Designing a minibinder against archaeal ribosomal protein L30e

The starting design is a 70-residue minibinder whose three helices gather around one helix and a neighboring strand of the target, the archaeal 50S ribosomal protein L30e. All structures and effects here come from computer prediction, and real binding may differ.

Target sequence: MSESKSKMTLLNQNLRVLVKTGKIVMGEKNVLRNLRTGQVKLLILAGNMPAAKKAEVLHQVSLQNRKVEVFSYPGSSIDLGNQAGRPHMVSAIAVEQAGDSKILDVVKEFS

Starting binder sequence: NEDEEFDEEDEKLYKIAKIYLKKLEAIKNGKESKISEKDIKQLKIFSEKDIKELKKFVKRFEKYLKKKNQ

The predicted pose of the binder on its target:
Amino acid sequence: MSESKSKMTLLNQNLRVLVKTGKIVMGEKNVLRNLRTGQVKLLILAGNMPAAKKAEVLHQVSLQNRKVEVFSYPGSSIDLGNQAGRPHMVSAIAVEQAGDSKILDVVKEFS
Amino acid sequence: NEDEEFDEEDEKLYKIAKIYLKKLEAIKNGKESKISEKDIKQLKIFSEKDIKELKKFVKRFEKYLKKKNQ
């Protein structure tokens, strides 16, 4: 009970730091475009992303000749948008640089 | 519901969904040798709910294709 809440709190804290200090791209279309031309290290997908869209994202990742970690955020696109400080839903975030956050390590602990 | 429900984006998603559903079914049936370790790790992002959604989507689209070709 408290362990799950603590993990979620840590994840959300690092998401906020990531958005403030990191190099990121938000939005499904922007993320897919960025995968082709950017240096993405981590993809964060909203938990309620439609399964066919998750498959499309994984397909695009598989076409890249570099390692991209993919993480399914355990909240909705509304929740992810709130944590990213946006007044709208955010279904995907591409992370190029973590900045001051430990997001790259934190997502591995959720796996 | 008619011809407008079918577009290029839906067909693209269908083809990709079929590829991933086939891989997920292979893992379920113990045929992992046909799937790379990289793919197996990444396929873990699909929950049981996601797999059910993929199956429903593929079935609906194939049903639509059969009607269209008649």

On the binder's first helix, L13, I16 and Y20 lie along the target helix from A52 to H59, and K12 forms a salt bridge with target E56. On the second, Q42 and I45 meet target L58, as does F46 in the following loop. On the third, D50, E53, L54 and F57 cover target A51, A52 and K54. Each variant mutates the parent, meaning the best binder so far, and is compared with it.

Is K41Y likely to strengthen binding? No, it is probably neutral. On the binder's second helix, K41 forms a salt bridge with target E69, whereas tyrosine rests against that glutamate and hydrogen bonds to it. The two interactions seem to be worth about the same, and the starting design remains the parent.

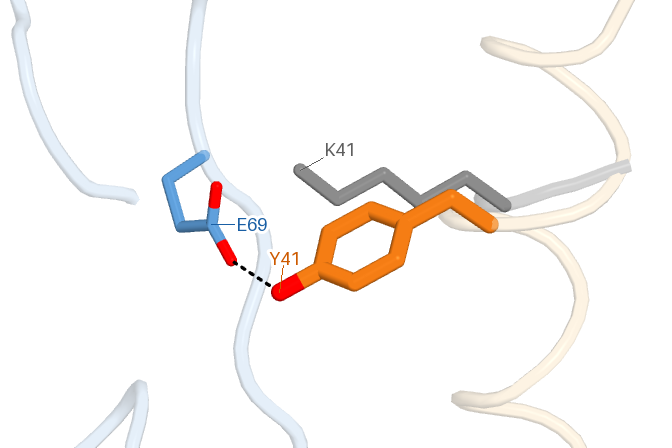
K41Y beside target E69, with the old side chain in gray, the new one in orange and target residues in blue. These views use one predicted model apiece and draw its polar contacts as dashes; some don't hold up in repeat predictions, and the text doesn't count them.

Does E53I/L54P/F57Q strengthen predicted binding? No, it becomes far weaker, and the variant cannot be placed reliably. In the parent, E53 hydrogen bonds to the backbone of target A51, while L54 and F57 cover target A52. Proline may disrupt this third helix, and glutamine is a poor substitute for a hydrophobic ring, but the three effects cannot be separated.

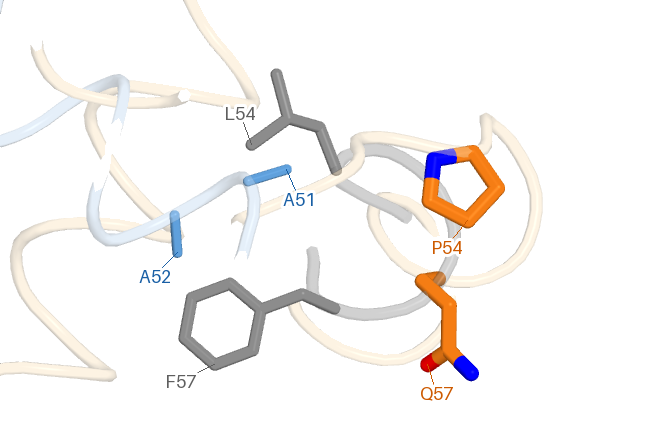
L54P and F57Q near target A51 and A52, with the variant overlaid on the parent's pose.

Does the I45K variant gain or lose predicted affinity relative to the parent? It loses affinity. Lysine keeps the isoleucine's contacts with target L58 and V70, and its backbone hydrogen bonds to target K54. Binder K38 also reaches target S62 and Q64. These additions do not explain the loss, though a charge beside hydrophobic residues may be costly in this particular setting.

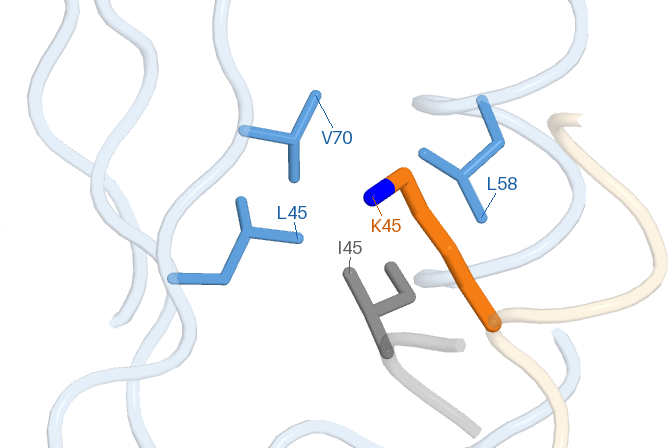
I45K with target L45, L58 and V70.

How does predicted affinity change with Q42L? It rises. The glutamine on the second helix lies against target L58, while leucine settles against target V61 and S62, where a nonpolar side chain plausibly fits the valine better. Binder K38 now hydrogen bonds to the target backbone at V61 and Q64, although binder Y20 loses touch with target A55. This variant becomes the parent.

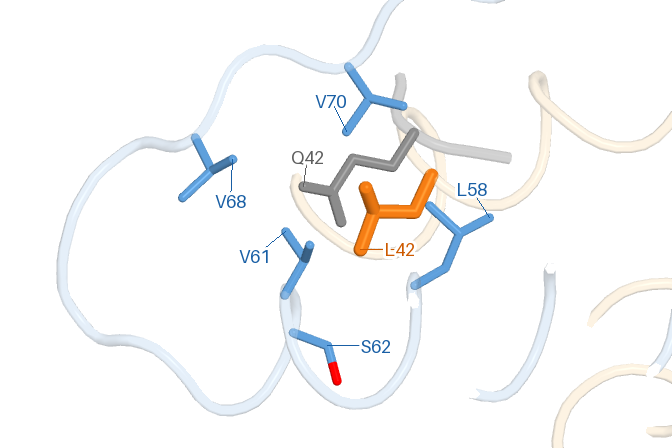
Q42L among target L58, V61, S62, V68 and V70.

Is Y20F/K41Y/F46L likely to strengthen binding? Yes, it probably does. F20 stays against target L58 and H59 without the tyrosine's hydrogen bonds to their backbone. Y41 replaces a lysine that in this parent sits near the like charge of target K67, and it both touches target V70 and hydrogen bonds to its backbone. L46 keeps contact with target K54 and L58 but gives up A55, which binder L54 now reaches.

Relief of repulsion and a closer fit may both help, but no one mutation can take the credit, and K41Y alone was neutral earlier. All three are carried into the new parent.

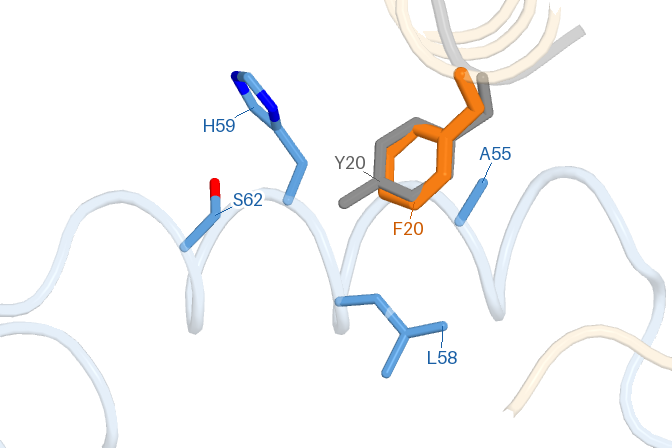
Y20F with target A55, L58, H59 and S62.

Does E9Y/K23F/D50Q strengthen predicted binding? No, it gets much weaker, and no dependable pose emerges. In the parent, binder E9 forms a salt bridge with target K53, despite lying near target E56, and binder D50 forms one with target K54. Binder K23 has no consistent contact. Removing both acids from beside the target's lysines is a plausible cause.

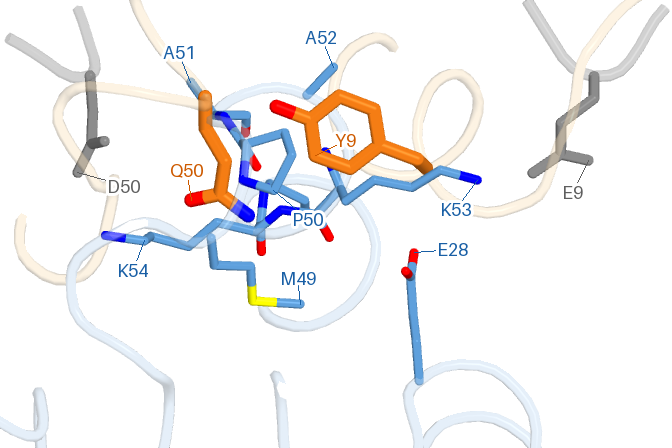
D50Q and E9Y overlaid on the parent's pose, near target E28 and the stretch from M49 to A55.

Does I16P/L42F/I45L gain or lose predicted affinity? It loses a great deal. P16 still touches target E56 and H59 but no longer A55. F42 adds target L58 to its contacts, L45 stays against target L58 and V70, and binder K38 lets go of target V61. Proline within the first helix is a natural suspect because it breaks helical hydrogen bonding, though the other mutations may contribute.

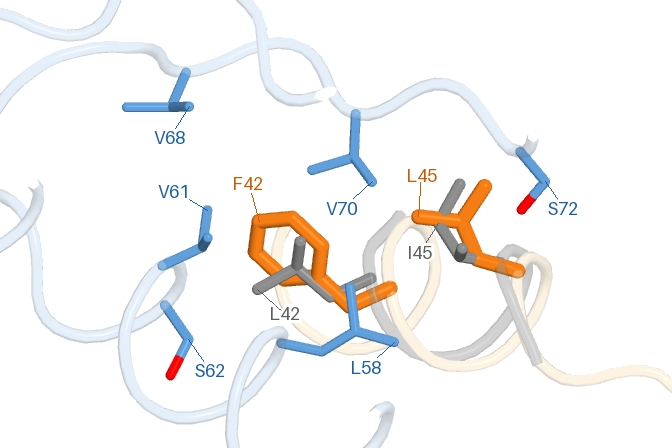
L42F and I45L with target L58, V61, S62, V68, V70 and S72.

What happens to predicted affinity when I45K is made in the current parent? It holds steady. Lysine again lies against target L58 and V70, and this time it hydrogen bonds to the backbone of V70. Its long carbon chain can apparently stand in for isoleucine, and the new bond may offset the cost of its charge. A mutation's effect can thus depend on its neighbors. The parent keeps I45.

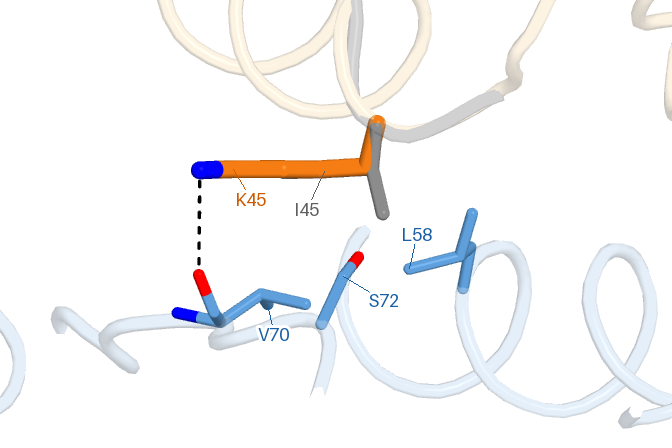
I45K with target L58, V70 and S72.

Is E9Y/I19K/D50Q likely to strengthen binding? No, it probably weakens it greatly, and the binder's position becomes uncertain. I19, on the first helix, only grazes target H59 in the parent. The other two mutations again remove the acids paired with target K53 and K54. Two large losses sharing E9Y/D50Q suggest that at least one acid matters, without showing which.

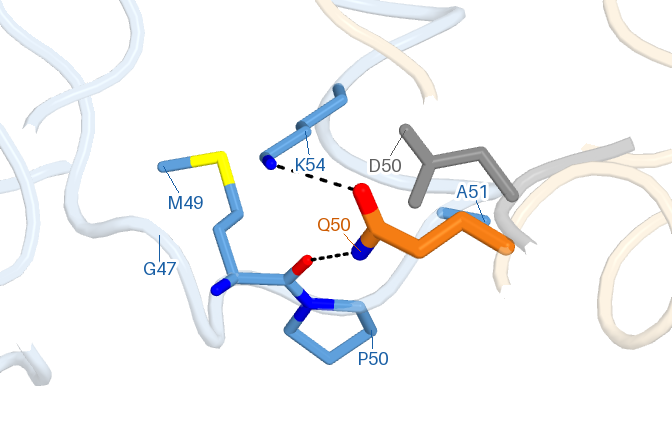
D50Q with target G47, M49, P50, A51 and K54.

Does E9K/Y41L/L42Q strengthen predicted binding? No, it is much weaker. K9 gives up the salt bridge with target K53 and lies near another positive charge, target K29. L41 has no lasting contact to replace the tyrosine's hold on target V70. Q42 hydrogen bonds to the backbone of target L58 but leaves V61, undoing the earlier favorable mutation. Each change could contribute.

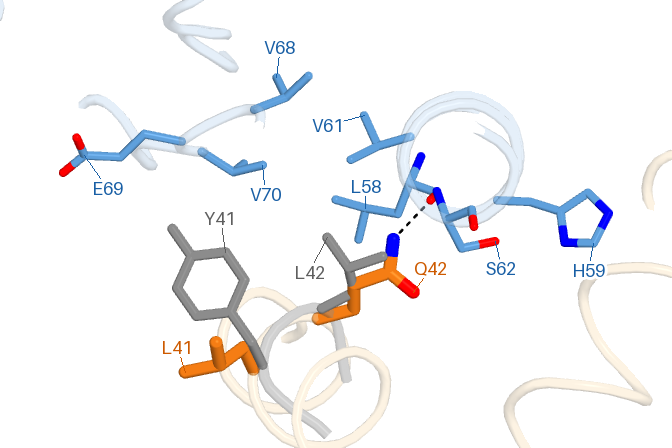
L42Q and Y41L with target L58, H59, V61, S62, V68, E69 and V70.

Does L54V gain or lose predicted affinity? It loses heavily. Leucine on the third helix spans target A51, A52 and A55, while valine reaches only A51. Binder E53 also loses its hydrogen bond to the backbone of target A51, and binder Y41 no longer rests against target V70. Alanines offer very small side chains, so the binder probably needs leucine's reach to fill the space above them.

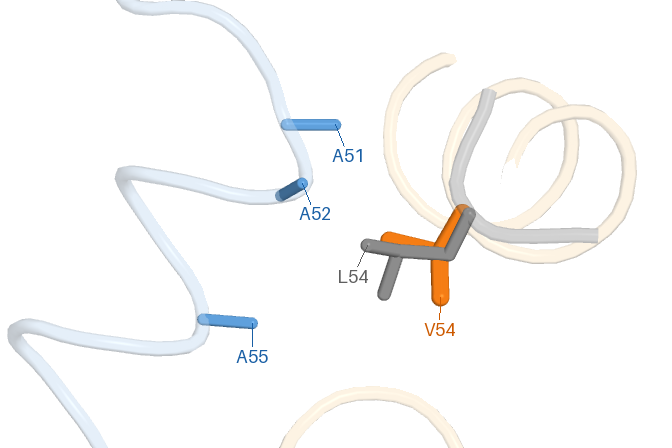
L54V with target A51, A52 and A55.

How does I45D affect predicted affinity? It falls sharply. Aspartate still touches target L58 and V70, and its backbone hydrogen bonds to target K54, but binder Y41 loses its hold on target V70 entirely. Unlike lysine, aspartate carries its charge close to the backbone, with little hydrocarbon to offer, which probably suits this hydrophobic patch poorly.

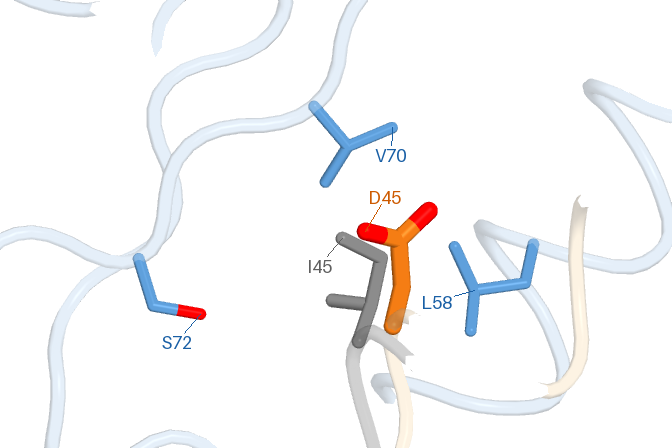
I45D with target L58, V70 and S72.

Is E9N/K12R/L54R likely to strengthen binding? No, it is probably far weaker, with no trustworthy placement on the target. N9 removes the charge paired with target K53, while R12 preserves the one facing target E56. R54 puts a large charged group where leucine covers the target's alanines. That position's sensitivity to valine makes it a suspect, though arginine is not tested alone.

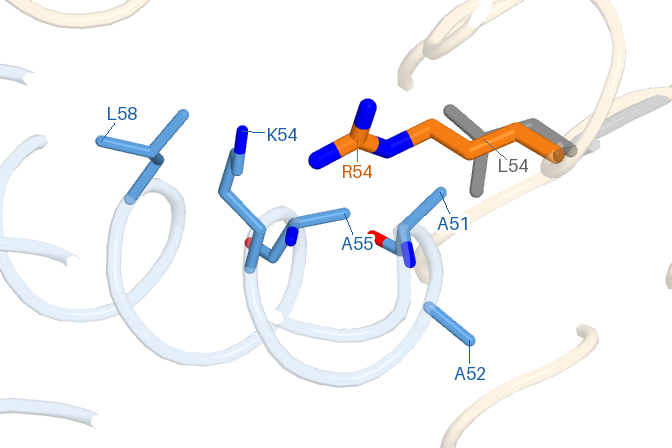
L54R overlaid on the parent's pose, with target A51, A52, K54, A55 and L58.

Does K12R/K38R/E53L strengthen predicted binding? No, it weakens it considerably. R12 keeps the salt bridge with target E56. R38, on the second helix, leaves target V61 and hydrogen bonds to the target backbone at Q64 and R66. L53 still touches target A51 but cannot make the glutamate's hydrogen bond to its backbone. Either of those two changes may matter, though the contacts do not clearly account for so large a drop.

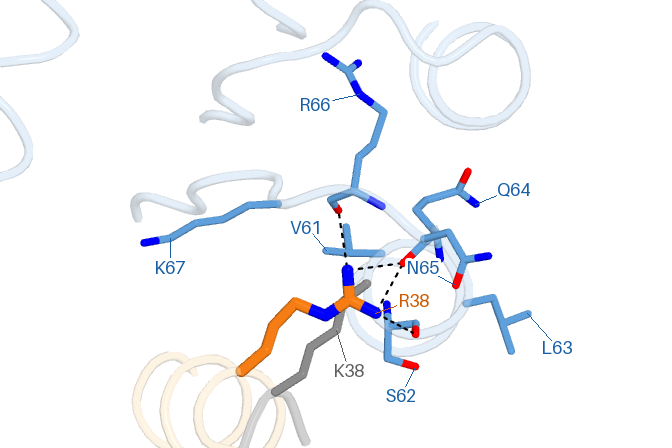
K38R beside the target stretch from V61 to K67.

Does L13A/I16V/L42M gain or lose predicted affinity? It loses substantially, and the model finds no convincing arrangement. In the parent, L13 and I16 together cover target A52, A55, E56 and H59. Shortening both probably leaves gaps beneath the first helix. Methionine also replaces the leucine against target V61 and S62, and its share of the loss is unknown.

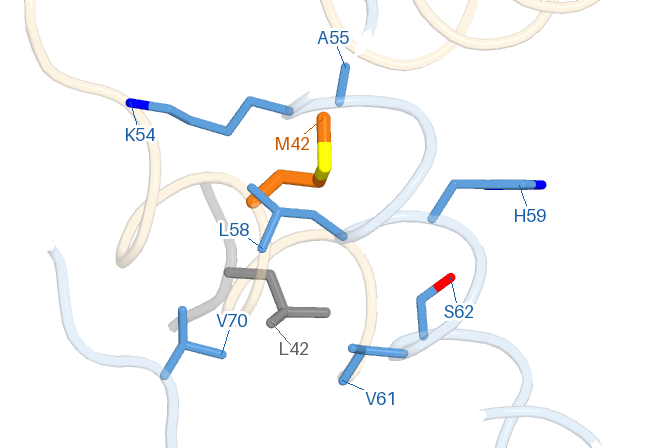
L42M overlaid on the parent's pose, with target K54, A55, L58, H59, V61, S62 and V70.

What does K12Y do to predicted affinity? It stays about level. Lysine on the first helix forms a salt bridge with target E56, whereas tyrosine simply lies against that residue. The charge pair therefore seems replaceable by contact with a ring, and the parent keeps K12.

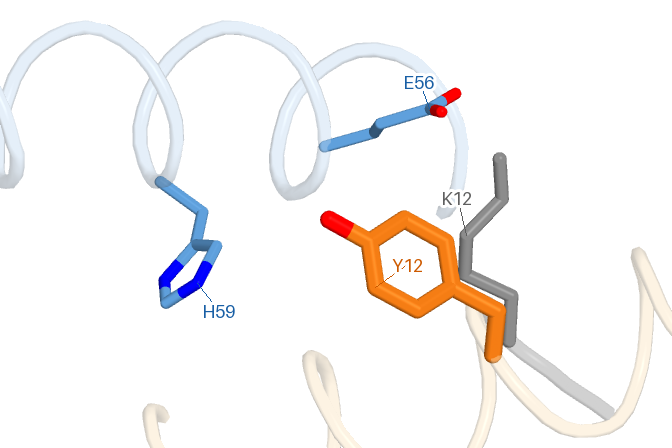
K12Y with target E56 and H59.

The best design overall is the start with Y20F/K41Y/Q42L/F46L. It is predicted to bind better than the starting design, and its interface is modelled with confidence.

Final binder sequence: NEDEEFDEEDEKLYKIAKIFLKKLEAIKNGKESKISEKDIYLLKILSEKDIKELKKFVKRFEKYLKKKNQ

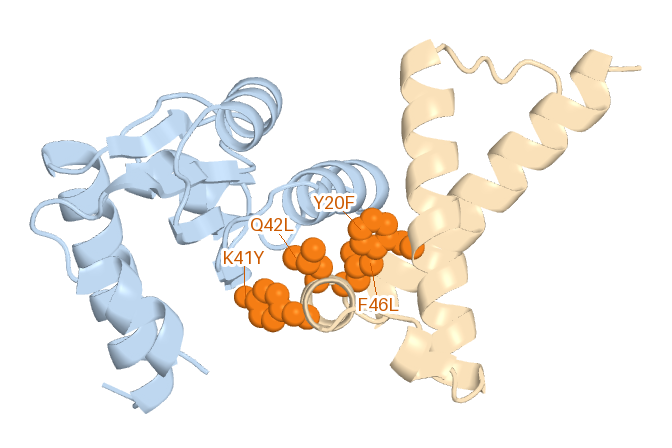
The final complex, with the target in pale blue, the binder in pale orange and side chains that differ from the start as orange spheres.

For this target, the predictions favor hydrophobic side chains with enough reach to cover its helix. The clearest cases are binder L54 over target A51, A52 and A55, and binder L42 against target V61 and S62. Binder I45 suits target L58 and V70, where lysine is tolerated in only one of two settings. Binder L13, I16, F20, L46 and F57 complete this surface, though their support comes from combined mutations.

Around it, the favored design keeps acids at binder positions 9 and 50 facing target K53 and K54, and uses K38, Y41 and E53 to hydrogen bond to the target backbone. Position 12 accepts lysine or tyrosine. The predictions argue against shortening L54 or putting aspartate at 45 and, less directly, against prolines in the binder's helices, shrinking L13 and I16 together, or removing both acids.